# Study guide: an antibody on the acyl carrier protein surface

One serine marks this site. In acyl carrier proteins, a serine in an Asp-Ser-Leu motif carries the phosphopantetheine arm that holds the growing acyl chain. Here the target is the putative acyl carrier protein of Clostridium perfringens, and the binder is an antibody Fv docked over that serine.

Target sequence: MNSDIMKRVINILSNNERFKSSEVNYDLNLIKDLGFDSLDIMKFIVELEDEFNIMFEPEELEYENIINIKNLCDLINSKII

Starting binder, heavy then light variable domain: VH: QVQLVQSGAEVKKPGSSVKVSCKASGGIYSLFLVSWVRQAPGQGLEWMGWILRIFDTTNYAQKFQGRVIITADESSNTAYMELNSLKSEDTAVYYCAKPSLSGRMRLRDLLLGGMEIWGQGTMVTVSS VL: DIVLTQTPLSLPVSLGDQASISCRSSQSLDDSNGDTSLHWYLQKPGQSPKLLIYKVSNRASGVPDRFSGSGSGTDFTLKISRVEAEDLGVYFCSQTSLDAPGTFGAGTKLELK

Structure prediction before any mutation:
Amino acid sequence: MNSDIMKRVINILSNNERFKSSEVNYDLNLIKDLGFDSLDIMKFIVELEDEFNIMFEPEELEYENIINIKNLCDLINSKII
Amino acid sequence: QVQLVQSGAEVKKPGSSVKVSCKASGGIYSLFLVSWVRQAPGQGLEWMGWILRIFDTTNYAQKFQGRVIITADESSNTAYMELNSLKSEDTAVYYCAKPSLSGRMRLRDLLLGGMEIWGQGTMVTVSS
Amino acid sequence: DIVLTQTPLSLPVSLGDQASISCRSSQSLDDSNGDTSLHWYLQKPGQSPKLLIYKVSNRASGVPDRFSGSGSGTDFTLKISRVEAEDLGVYFCSQTSLDAPGTFGAGTKLELK
Repeated sequence: MNSDIMKRVINILSNNERFKSSEVNYDLNLIKDLGFDSLDIMKFIVELEDEFNIMFEPEELEYENIINIKNLCDLINSKII
Repeated sequence: QVQLVQSGAEVKKPGSSVKVSCKASGGIYSLFLVSWVRQAPGQGLEWMGWILRIFDTTNYAQKFQGRVIITADESSNTAYMELNSLKSEDTAVYYCAKPSLSGRMRLRDLLLGGMEIWGQGTMVTVSS
Repeated sequence: DIVLTQTPLSLPVSLGDQASISCRSSQSLDDSNGDTSLHWYLQKPGQSPKLLIYKVSNRASGVPDRFSGSGSGTDFTLKISRVEAEDLGVYFCSQTSLDAPGTFGAGTKLELK
């Protein structure tokens, strides 16, 4: 469940040259650790909706839910179930 | 039903700036994505850029990069377009526009869909 | 920038005629998901543009079924099966992308003969 979601999220991130999969941890921050700008984050959200076949509600697209990989995986898990 | 109401017509001198407002009536996410489009007299439509509420992401057409600033203020439910270093060829009607939010729309569909809701337009005349 | 070329630029019609407007893009608008973000707008004199068709063939809310869109790749068509007086005005095709604001065609003026 969480490990499968985490693996799929990491696979999407692996297309970004700033990401090194050997540095994976649940506290990974898209802005501080990967240097994503807001356009990078928007495109990432689009890819997540496609990968998991889910629809995020606008209120779910908050800073704290999105930038931290643990929180993001938890949010995705809540949308699948 | 959401409406977009824009600020009134403006007459500006070359070299100055204009800031057009676009106030949304209605729900909490009425300004989630707002686009700006202009139309010079007798001419077609021209995209300027958009703002997305997700971390105030902006995207500008290359022609306007460096001269346009698009912002949004959620407390007043108002979006703004500021165009700097005005020239006579910037004389146009300026529109704000947004997609119709359905609440179960994927972000891809929102970003790549058409603009269903338009403001009434703001005439900006640049003359000496 | 993606250039959209509309033909004709002026289309004289009689009421009740069928009308067909072409939009050709400088590059394919098909994405890897099979989505094609090509839209059609009508602008009547003195009014804001109105969305008619989004993503090639989907009618916007309240748009009569006499309007239909079709096409793929670089070639797109808007058809009006039976022109009514309220259909007169300028028609624009438009494309959108995830990376940049979209572009518009130059417009096609639908007018009475």

The serine is Ser38. Around it lie greasy helix residues (Leu39, Ile41, Met42, Ile45, Val46, Leu61), acidic ones (Glu49, Asp50, Glu57, Glu59, Glu62) and a lone nearby lysine, Lys43. Binder residues carry the prefix H: or L: for heavy or light chain; residues without a prefix belong to the target. Numbering runs sequentially along each chain. Structures and binding changes alike are a computational model's predictions; none has been observed in an experiment.

Each round tests one or more replacements on the running best, which at first is the starting design.

## Round 1: H:T57S and H:L107V

Problem: In the second heavy-chain loop, H:Thr57 hydrogen-bonds to Ser38 and rests on Ser38 and Leu39. In the third, H:Leu107 lies on Ile45 and Val46, while its backbone hydrogen-bonds to Glu49. What happens when both side chains are trimmed?

Solution: The pair is predicted to be harmful, and the running best stands. H:Ser57 keeps its hydrogen bond but loses Leu39. H:Val107 keeps its neighbors and its backbone bond. A likely reason is the loss of greasy bulk, though the round cannot say at which position.

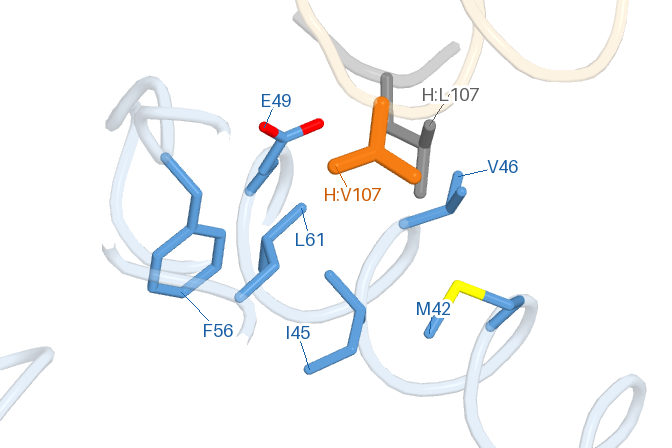
Close-up of H:L107V near Met42, Ile45, Val46 and Glu49, with the old side chain gray, the new one orange and the target's residues blue. Only one of the repeated predictions is pictured each time, with dashes for its possible hydrogen bonds; a bond that most other predictions lack is treated as absent in the text.

## Round 2: H:F55Y, H:R108K and H:L111F

Problem: H:Phe55 touches Ile41, Glu62, Tyr63 and Ile67. H:Arg108 lies on Val46 and forms a salt bridge with Asp50. H:Leu111 covers Met42. Does the interface accept a hydroxyl, a different positive charge and a larger ring?

Solution: This version is predicted to bind more weakly, so it is set aside. H:Tyr55 gains a hydrogen bond to the backbone of Leu61 and touches Ser38, but gives up Glu62 and Ile67. H:Lys108 keeps its salt bridge, and H:Phe111 stays on Met42. With so much preserved, the contacts do not clearly explain the loss.

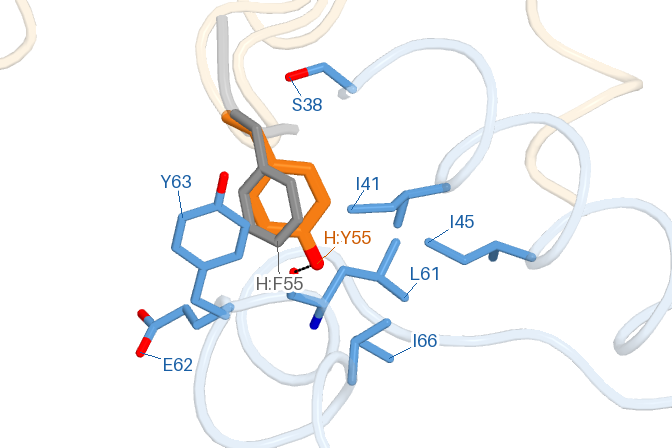
Close-up of H:F55Y near Ser38, Ile41, Leu61, Glu62 and Tyr63.

## Round 3: H:I54D and H:G103I

Problem: H:Ile54 sits against Ile45 and Leu61. H:Gly103, in the third heavy loop, has no steady contact with the target. What follows if the first becomes acidic and the second bulky?

Solution: The combination is predicted to be very harmful, and the running best is unchanged. The model no longer places the binder with confidence, so there are no new contacts to trust. Setting a negative charge against greasy residues is a plausible cause, but H:G103I may share the blame.

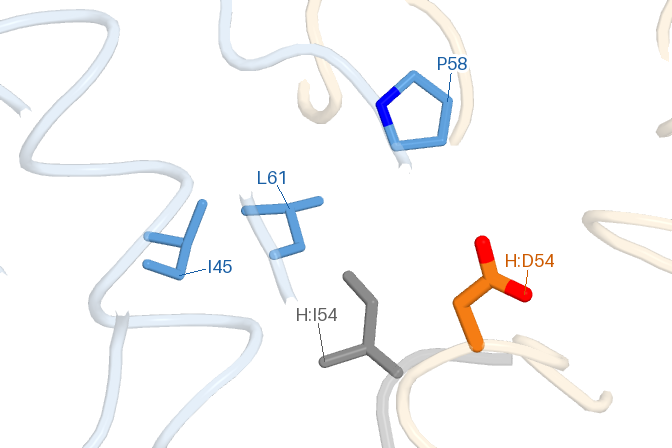
Close-up of H:I54D near Ile45, Pro58 and Leu61.

## Round 4: H:F55Y and H:L107Y

Problem: H:Phe55 still touches Ile41, Glu62, Tyr63 and Ile67, and H:Leu107 still covers Ile45 and Val46 with its backbone bonded to Glu49. Can both positions hold tyrosine?

Solution: Binding is predicted to be far weaker, and the design does not move forward. Neither tyrosine gets a reliable position in the model. Tyrosine is larger and more polar than leucine, which may suit the greasy spot under position 107 poorly, but the round does not separate the two changes.

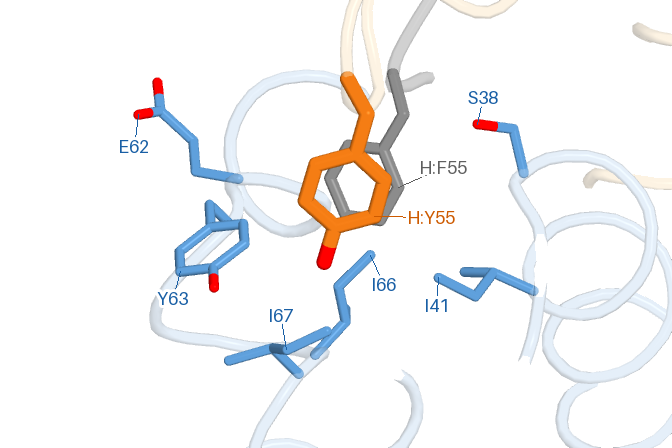
Close-up of H:F55Y near Ser38, Ile41, Glu62, Tyr63 and Ile67.

## Round 5: H:R106K and L:L98I

Problem: H:Arg106 pairs with Asp50 in a salt bridge and rests on Met55. L:Leu98, in the third light-chain loop, only grazes Leu39, Met42 and Val46. What do these two close relatives do instead?

Solution: Together they are predicted to be very helpful, and this design becomes the running best. H:Lys106 exchanges its old partners for Glu49 and Asn53, with a hydrogen bond to Asn53. L:Ile98 now sits on Met42. H:Arg104 also reaches Glu57, though it comes near the like-charged Lys79. The firmer greasy contact and the new polar one may both contribute; their shares are unknown.

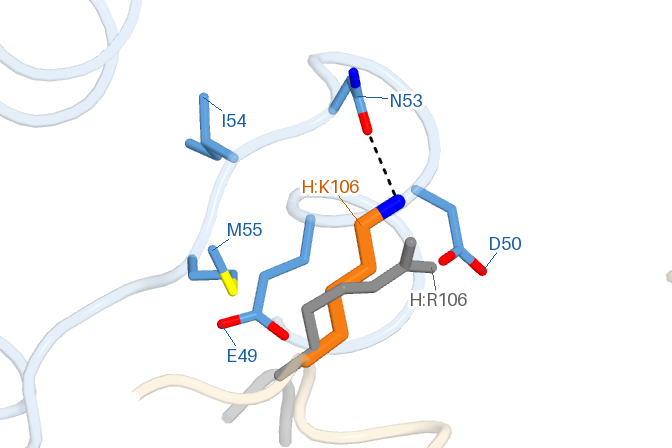
Close-up of H:R106K near Glu49, Asp50, Asn53 and Met55.

## Round 6: H:F55L, H:T57V and H:R104G

Problem: H:Phe55 touches Ile41, Glu62, Tyr63 and Ile67. H:Thr57 hydrogen-bonds to the backbone of Ser38 and rests on Ser38 and Leu39. H:Arg104 hydrogen-bonds to the backbone of Met55 and forms a salt bridge with Glu57, still near Lys79. Can all three be simplified?

Solution: The trio is predicted to be harmless, with binding about the same, so the running best is kept. H:Leu55 touches Met42, Leu61 and Tyr63, and its backbone hydrogen-bonds to Tyr63. H:Val57 loses the hydrogen bond but adds Met42, while H:Gly104 merely brushes Met55. Perhaps the new greasy contacts offset the lost polar ones.

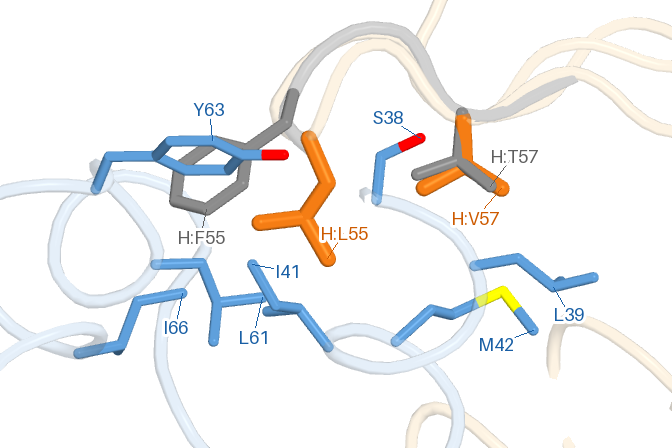
Close-up of H:F55L and H:T57V near Ser38, Leu39, Met42, Leu61 and Tyr63.

## Round 7: H:Y29L, H:F55Q and L:I98D

Problem: H:Tyr29, in the first heavy loop, lies on Pro58 and hydrogen-bonds to Glu59. H:Phe55 keeps its place by Ile41 and Tyr63, and L:Ile98 sits on Met42. How does the site respond to leucine, glutamine and aspartate there?

Solution: The response is predicted to be a large loss of binding, and the running best holds. The model finds no dependable placement for the changed binder. Polar or charged side chains facing greasy residues are a likely cause, though no single replacement can be singled out.

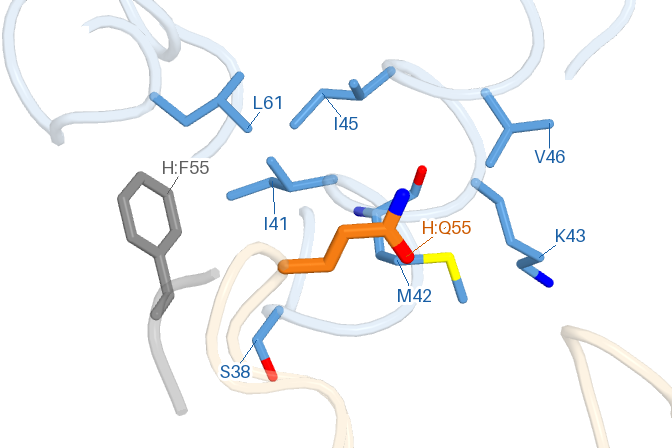
Close-up of H:F55Q, laid onto the earlier design's pose, near Ser38, Ile41, Met42 and Leu61.

## Round 8: H:T57N, H:R104K and L:D99I

Problem: H:Thr57 bonds to the backbone of Ser38, and H:Arg104 pairs with Glu57. L:Asp99 touches Lys43 and forms a salt bridge with it. What if these become asparagine, lysine and isoleucine?

Solution: The changes are predicted to be very harmful and are not kept. Again no trustworthy arrangement emerges. Isoleucine has no charge to offer Lys43, which may matter, but the other two replacements could be involved.

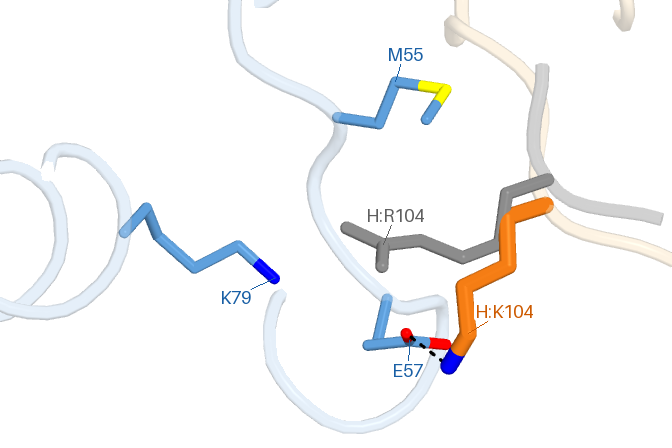
Close-up of H:R104K near Met55, Glu57 and Lys79.

## Round 9: H:F55L, H:R108F and H:L111V

Problem: H:Phe55 touches Ile41, Glu62, Tyr63 and Ile67. H:Arg108 rests on Val46 and Asp50, with a salt bridge to Asp50, and H:Leu111 covers Met42. Is greasiness alone enough at all three?

Solution: Apparently not in this combination: it is predicted to bind much more weakly, and the running best remains. The binder's position becomes uncertain in the model. Phenylalanine cannot replace the charge that arginine offers Asp50, a probable but unproven reason.

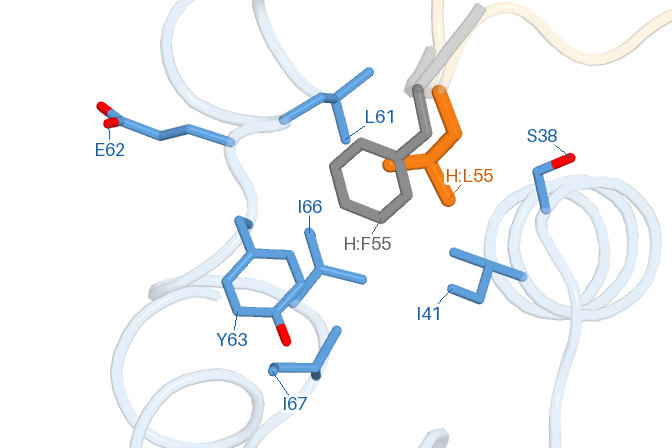
Close-up of H:F55L, laid onto the earlier design's pose, near Ser38, Ile41, Leu61, Glu62 and Tyr63.

## Round 10: H:L52G, H:T57Y and H:L111I

Problem: H:Leu52 and H:Leu111 both lie on Met42, while H:Thr57 bonds to the backbone of Ser38 and touches Leu39. What results when one leucine is erased, the other reshaped and the threonine enlarged?

Solution: A severe drop in binding is predicted, and the design is dropped. H:Gly52 has no steady contact. H:Tyr57 touches Ser38 and Met42 but loses Leu39 and the hydrogen bond. H:Ile111 remains on Met42, and H:Phe55 loses Glu62 and Ile67. Missing greasy cover at position 52 may contribute, alongside the oversized tyrosine.

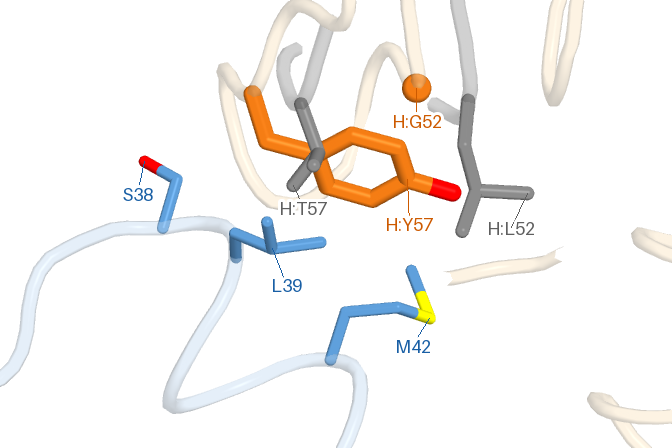
Close-up of H:T57Y and H:L52G near Ser38, Leu39 and Met42.

## Round 11: H:F55Q and H:L107K

Problem: H:Phe55 sits by Ile41 and Tyr63. H:Leu107 now covers Met42, Ile45 and Val46, with its backbone bonded to Glu49. Can a polar and a charged side chain take over?

Solution: The swap is predicted to be very harmful, so nothing carries forward. The model offers no firm placement. Lysine's charge probably sits badly among Met42, Ile45 and Val46, although H:F55Q may also weaken the fit.

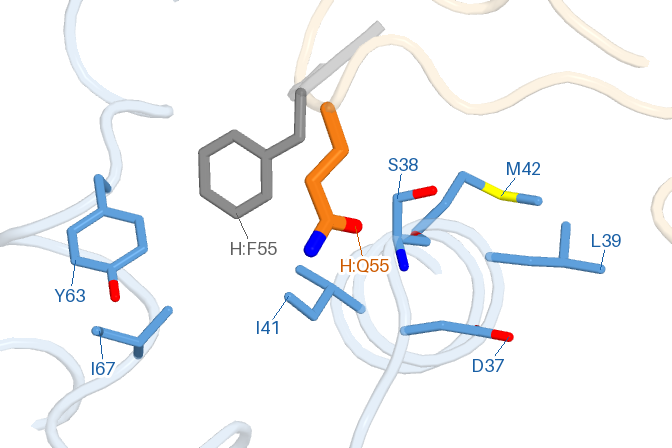
Close-up of H:F55Q, laid onto the earlier design's pose, near Ser38, Ile41, Met42, Tyr63 and Ile67.

## Round 12: H:R104G, H:K106R and H:R108K

Problem: H:Arg104 pairs with Glu57, H:Lys106 hydrogen-bonds to Asn53, and H:Arg108 forms a salt bridge with Asp50. What changes when the first loses its side chain and the others trade one basic residue for another?

Solution: Much weaker binding is predicted, and the running best stays. H:Gly104 only brushes Met55. H:Arg106 pairs with Asp50 and loses Asn53, while H:Lys108 keeps Val46 but not its salt bridge. Fewer polar and charged partnerships may explain the result, without showing which loss counts most.

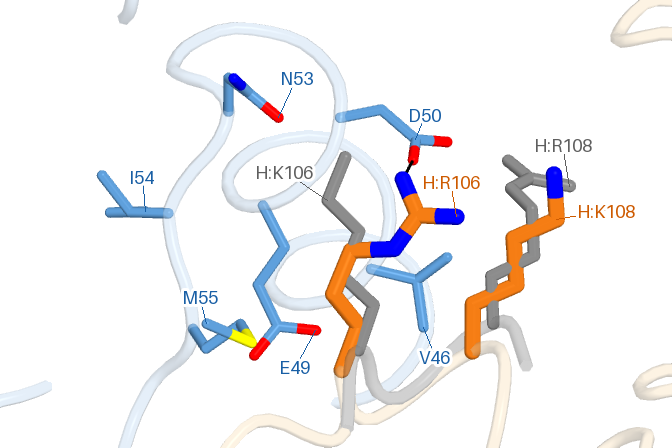
Close-up of H:K106R and H:R108K near Val46, Glu49, Asp50, Asn53 and Met55.

## Round 13: H:F55L, H:D56G and H:L101Y

Problem: H:Phe55 touches Ile41, Glu62, Tyr63 and Ile67. Its neighbor H:Asp56 and the third-loop residue H:Leu101 have no steady target contact. What do leucine, glycine and tyrosine bring?

Solution: The set is predicted to be helpful, and it becomes the running best. H:Leu55 sits on Met42 and Tyr63, with its backbone bonded to Tyr63. H:Gly56 barely meets Ser38, and H:Tyr101 lands on Pro58. H:Lys106 gains a salt bridge with Asp50, while H:Arg104 lets go of Glu57. An aromatic ring against a proline is a favorable match and may help, but the credit is shared.

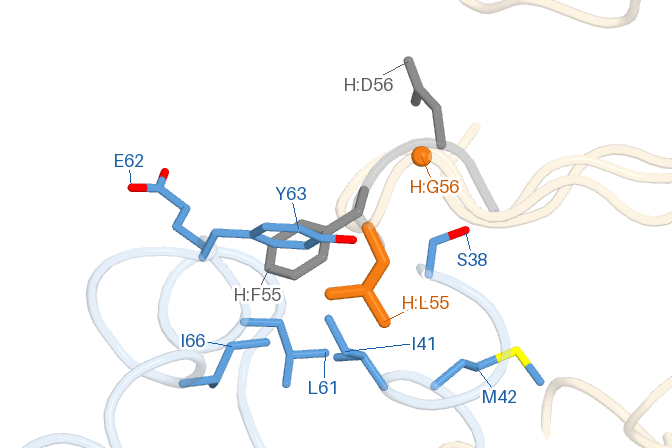
Close-up of H:F55L and H:D56G near Ser38, Ile41, Met42, Leu61 and Tyr63.

## Round 14: H:F32L, H:N59D and H:L107P

Problem: H:Phe32, in the first heavy loop, lies on Pro58. H:Asn59 has no steady contact. H:Leu107 covers Ile45 and Val46 and bonds to Glu49 through its backbone. Does the site allow leucine, aspartate and proline here?

Solution: The three are predicted to be very harmful together, and the running best is retained. No confident placement survives. Proline is unusually rigid and may disturb the loop around position 107, though the other replacements cannot be cleared.

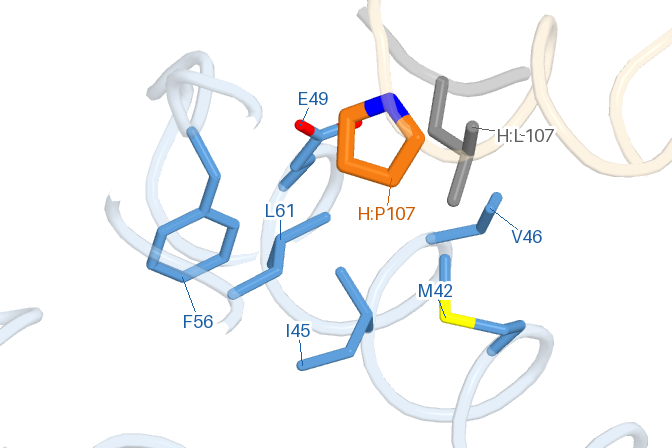
Close-up of H:L107P near Met42, Ile45, Val46 and Glu49.

## Round 15: H:L55M and H:R108K

Problem: H:Leu55 rests on Met42 and Tyr63, its backbone bonded to Tyr63. H:Arg108 touches Val46 and pairs with Asp50. Are methionine and lysine adequate stand-ins?

Solution: They are predicted to bind far more weakly as a pair, so the running best stands. H:Met55 touches Ile41 and Tyr63 but loses Met42 and the backbone bond. H:Lys108 keeps both partners. H:Thr57 also loses its bond to Ser38, and these missing hydrogen bonds may account for part of the drop.

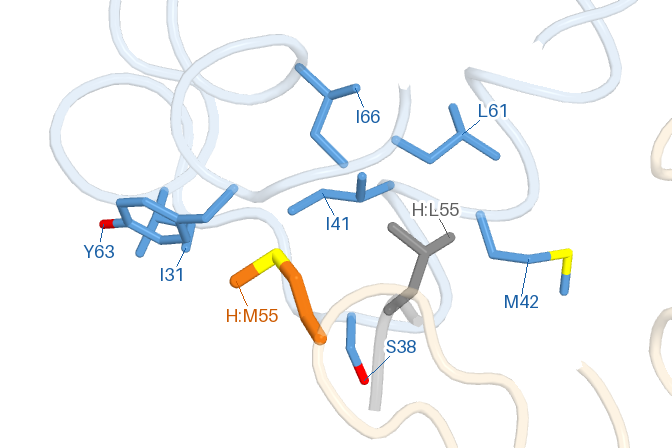
Close-up of H:L55M near Ser38, Ile41, Met42, Leu61 and Tyr63.

## Round 16: H:I54V, H:T57V and H:R104G

Problem: H:Ile54 sits on Leu61. H:Thr57 bonds to the backbone of Ser38 and touches Ser38, Leu39 and Met42. H:Arg104 now only skims Met55. What does trimming all three do?

Solution: It is predicted to be harmless, leaving binding about the same, and the running best is not replaced. H:Val54 stays on Leu61. H:Val57 keeps its neighbors without the hydrogen bond, and the backbone of H:Gly104 bonds to Glu57. The greasy contacts largely persist, which probably explains the small effect.

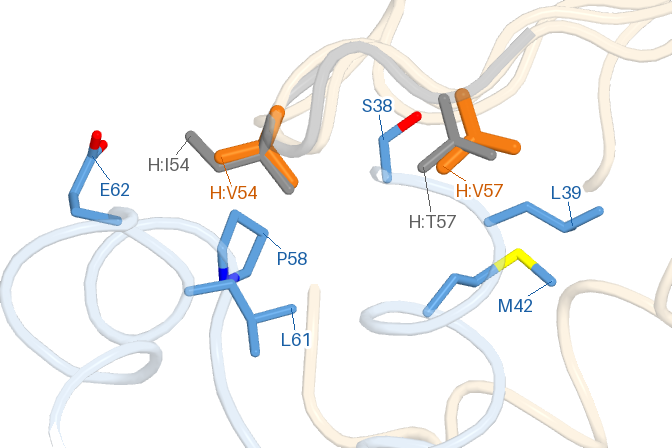
Close-up of H:T57V and H:I54V near Ser38, Leu39, Met42 and Leu61.

## The best design

The overall best is the design from Round 13. It differs from the start by H:F55L, H:D56G, H:L101Y, H:R106K and L:L98I, and is predicted to bind far more tightly than the start.

Final binder, heavy then light variable domain: VH: QVQLVQSGAEVKKPGSSVKVSCKASGGIYSLFLVSWVRQAPGQGLEWMGWILRILGTTNYAQKFQGRVIITADESSNTAYMELNSLKSEDTAVYYCAKPSYSGRMKLRDLLLGGMEIWGQGTMVTVSS VL: DIVLTQTPLSLPVSLGDQASISCRSSQSLDDSNGDTSLHWYLQKPGQSPKLLIYKVSNRASGVPDRFSGSGSGTDFTLKISRVEAEDLGVYFCSQTSIDAPGTFGAGTKLELK

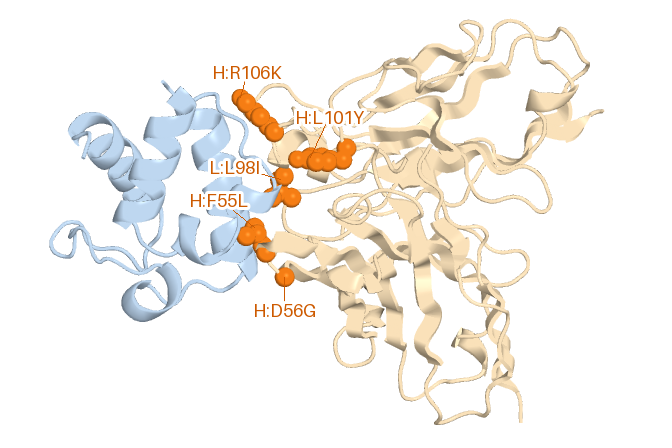
The whole final complex, with the target pale blue, the binder pale orange and the side chains that differ from the start shown as orange spheres.

## What this target wants from a binder

The predictions favor a greasy center with charged edges. Over Met42, Ile45 and Val46, keep leucine at H:52, H:107 and H:111; every replacement tried there belongs to a losing round, though never alone. L:98 favors isoleucine, and aspartate appears there only in a large loss.

At H:55, leucine appears in the favorable and neutral rounds, but also in one large loss with other changes. Tyrosine, glutamine and methionine appear only in losing rounds. H:54 seems to accept isoleucine or valine, not aspartate. H:57 tolerates threonine or valine, whereas serine, asparagine and tyrosine coincide with losses.

Near Asp50 and Asn53, the basic residues matter: lysine is favored at H:106 and arginine at H:108, where lysine fares poorly even when its salt bridge survives. L:Asp99 is worth keeping as the partner of Lys43. H:104 looks more forgiving, since glycine there is twice neutral, though it also appears in a large loss.

Around Pro58, aromatic residues at H:29, H:32 and H:101 are the favored choice. Above all, avoid placing acidic or polar side chains against the greasy center. Because the replacements came in groups, treat each of these lessons as a strong hint to test one change at a time.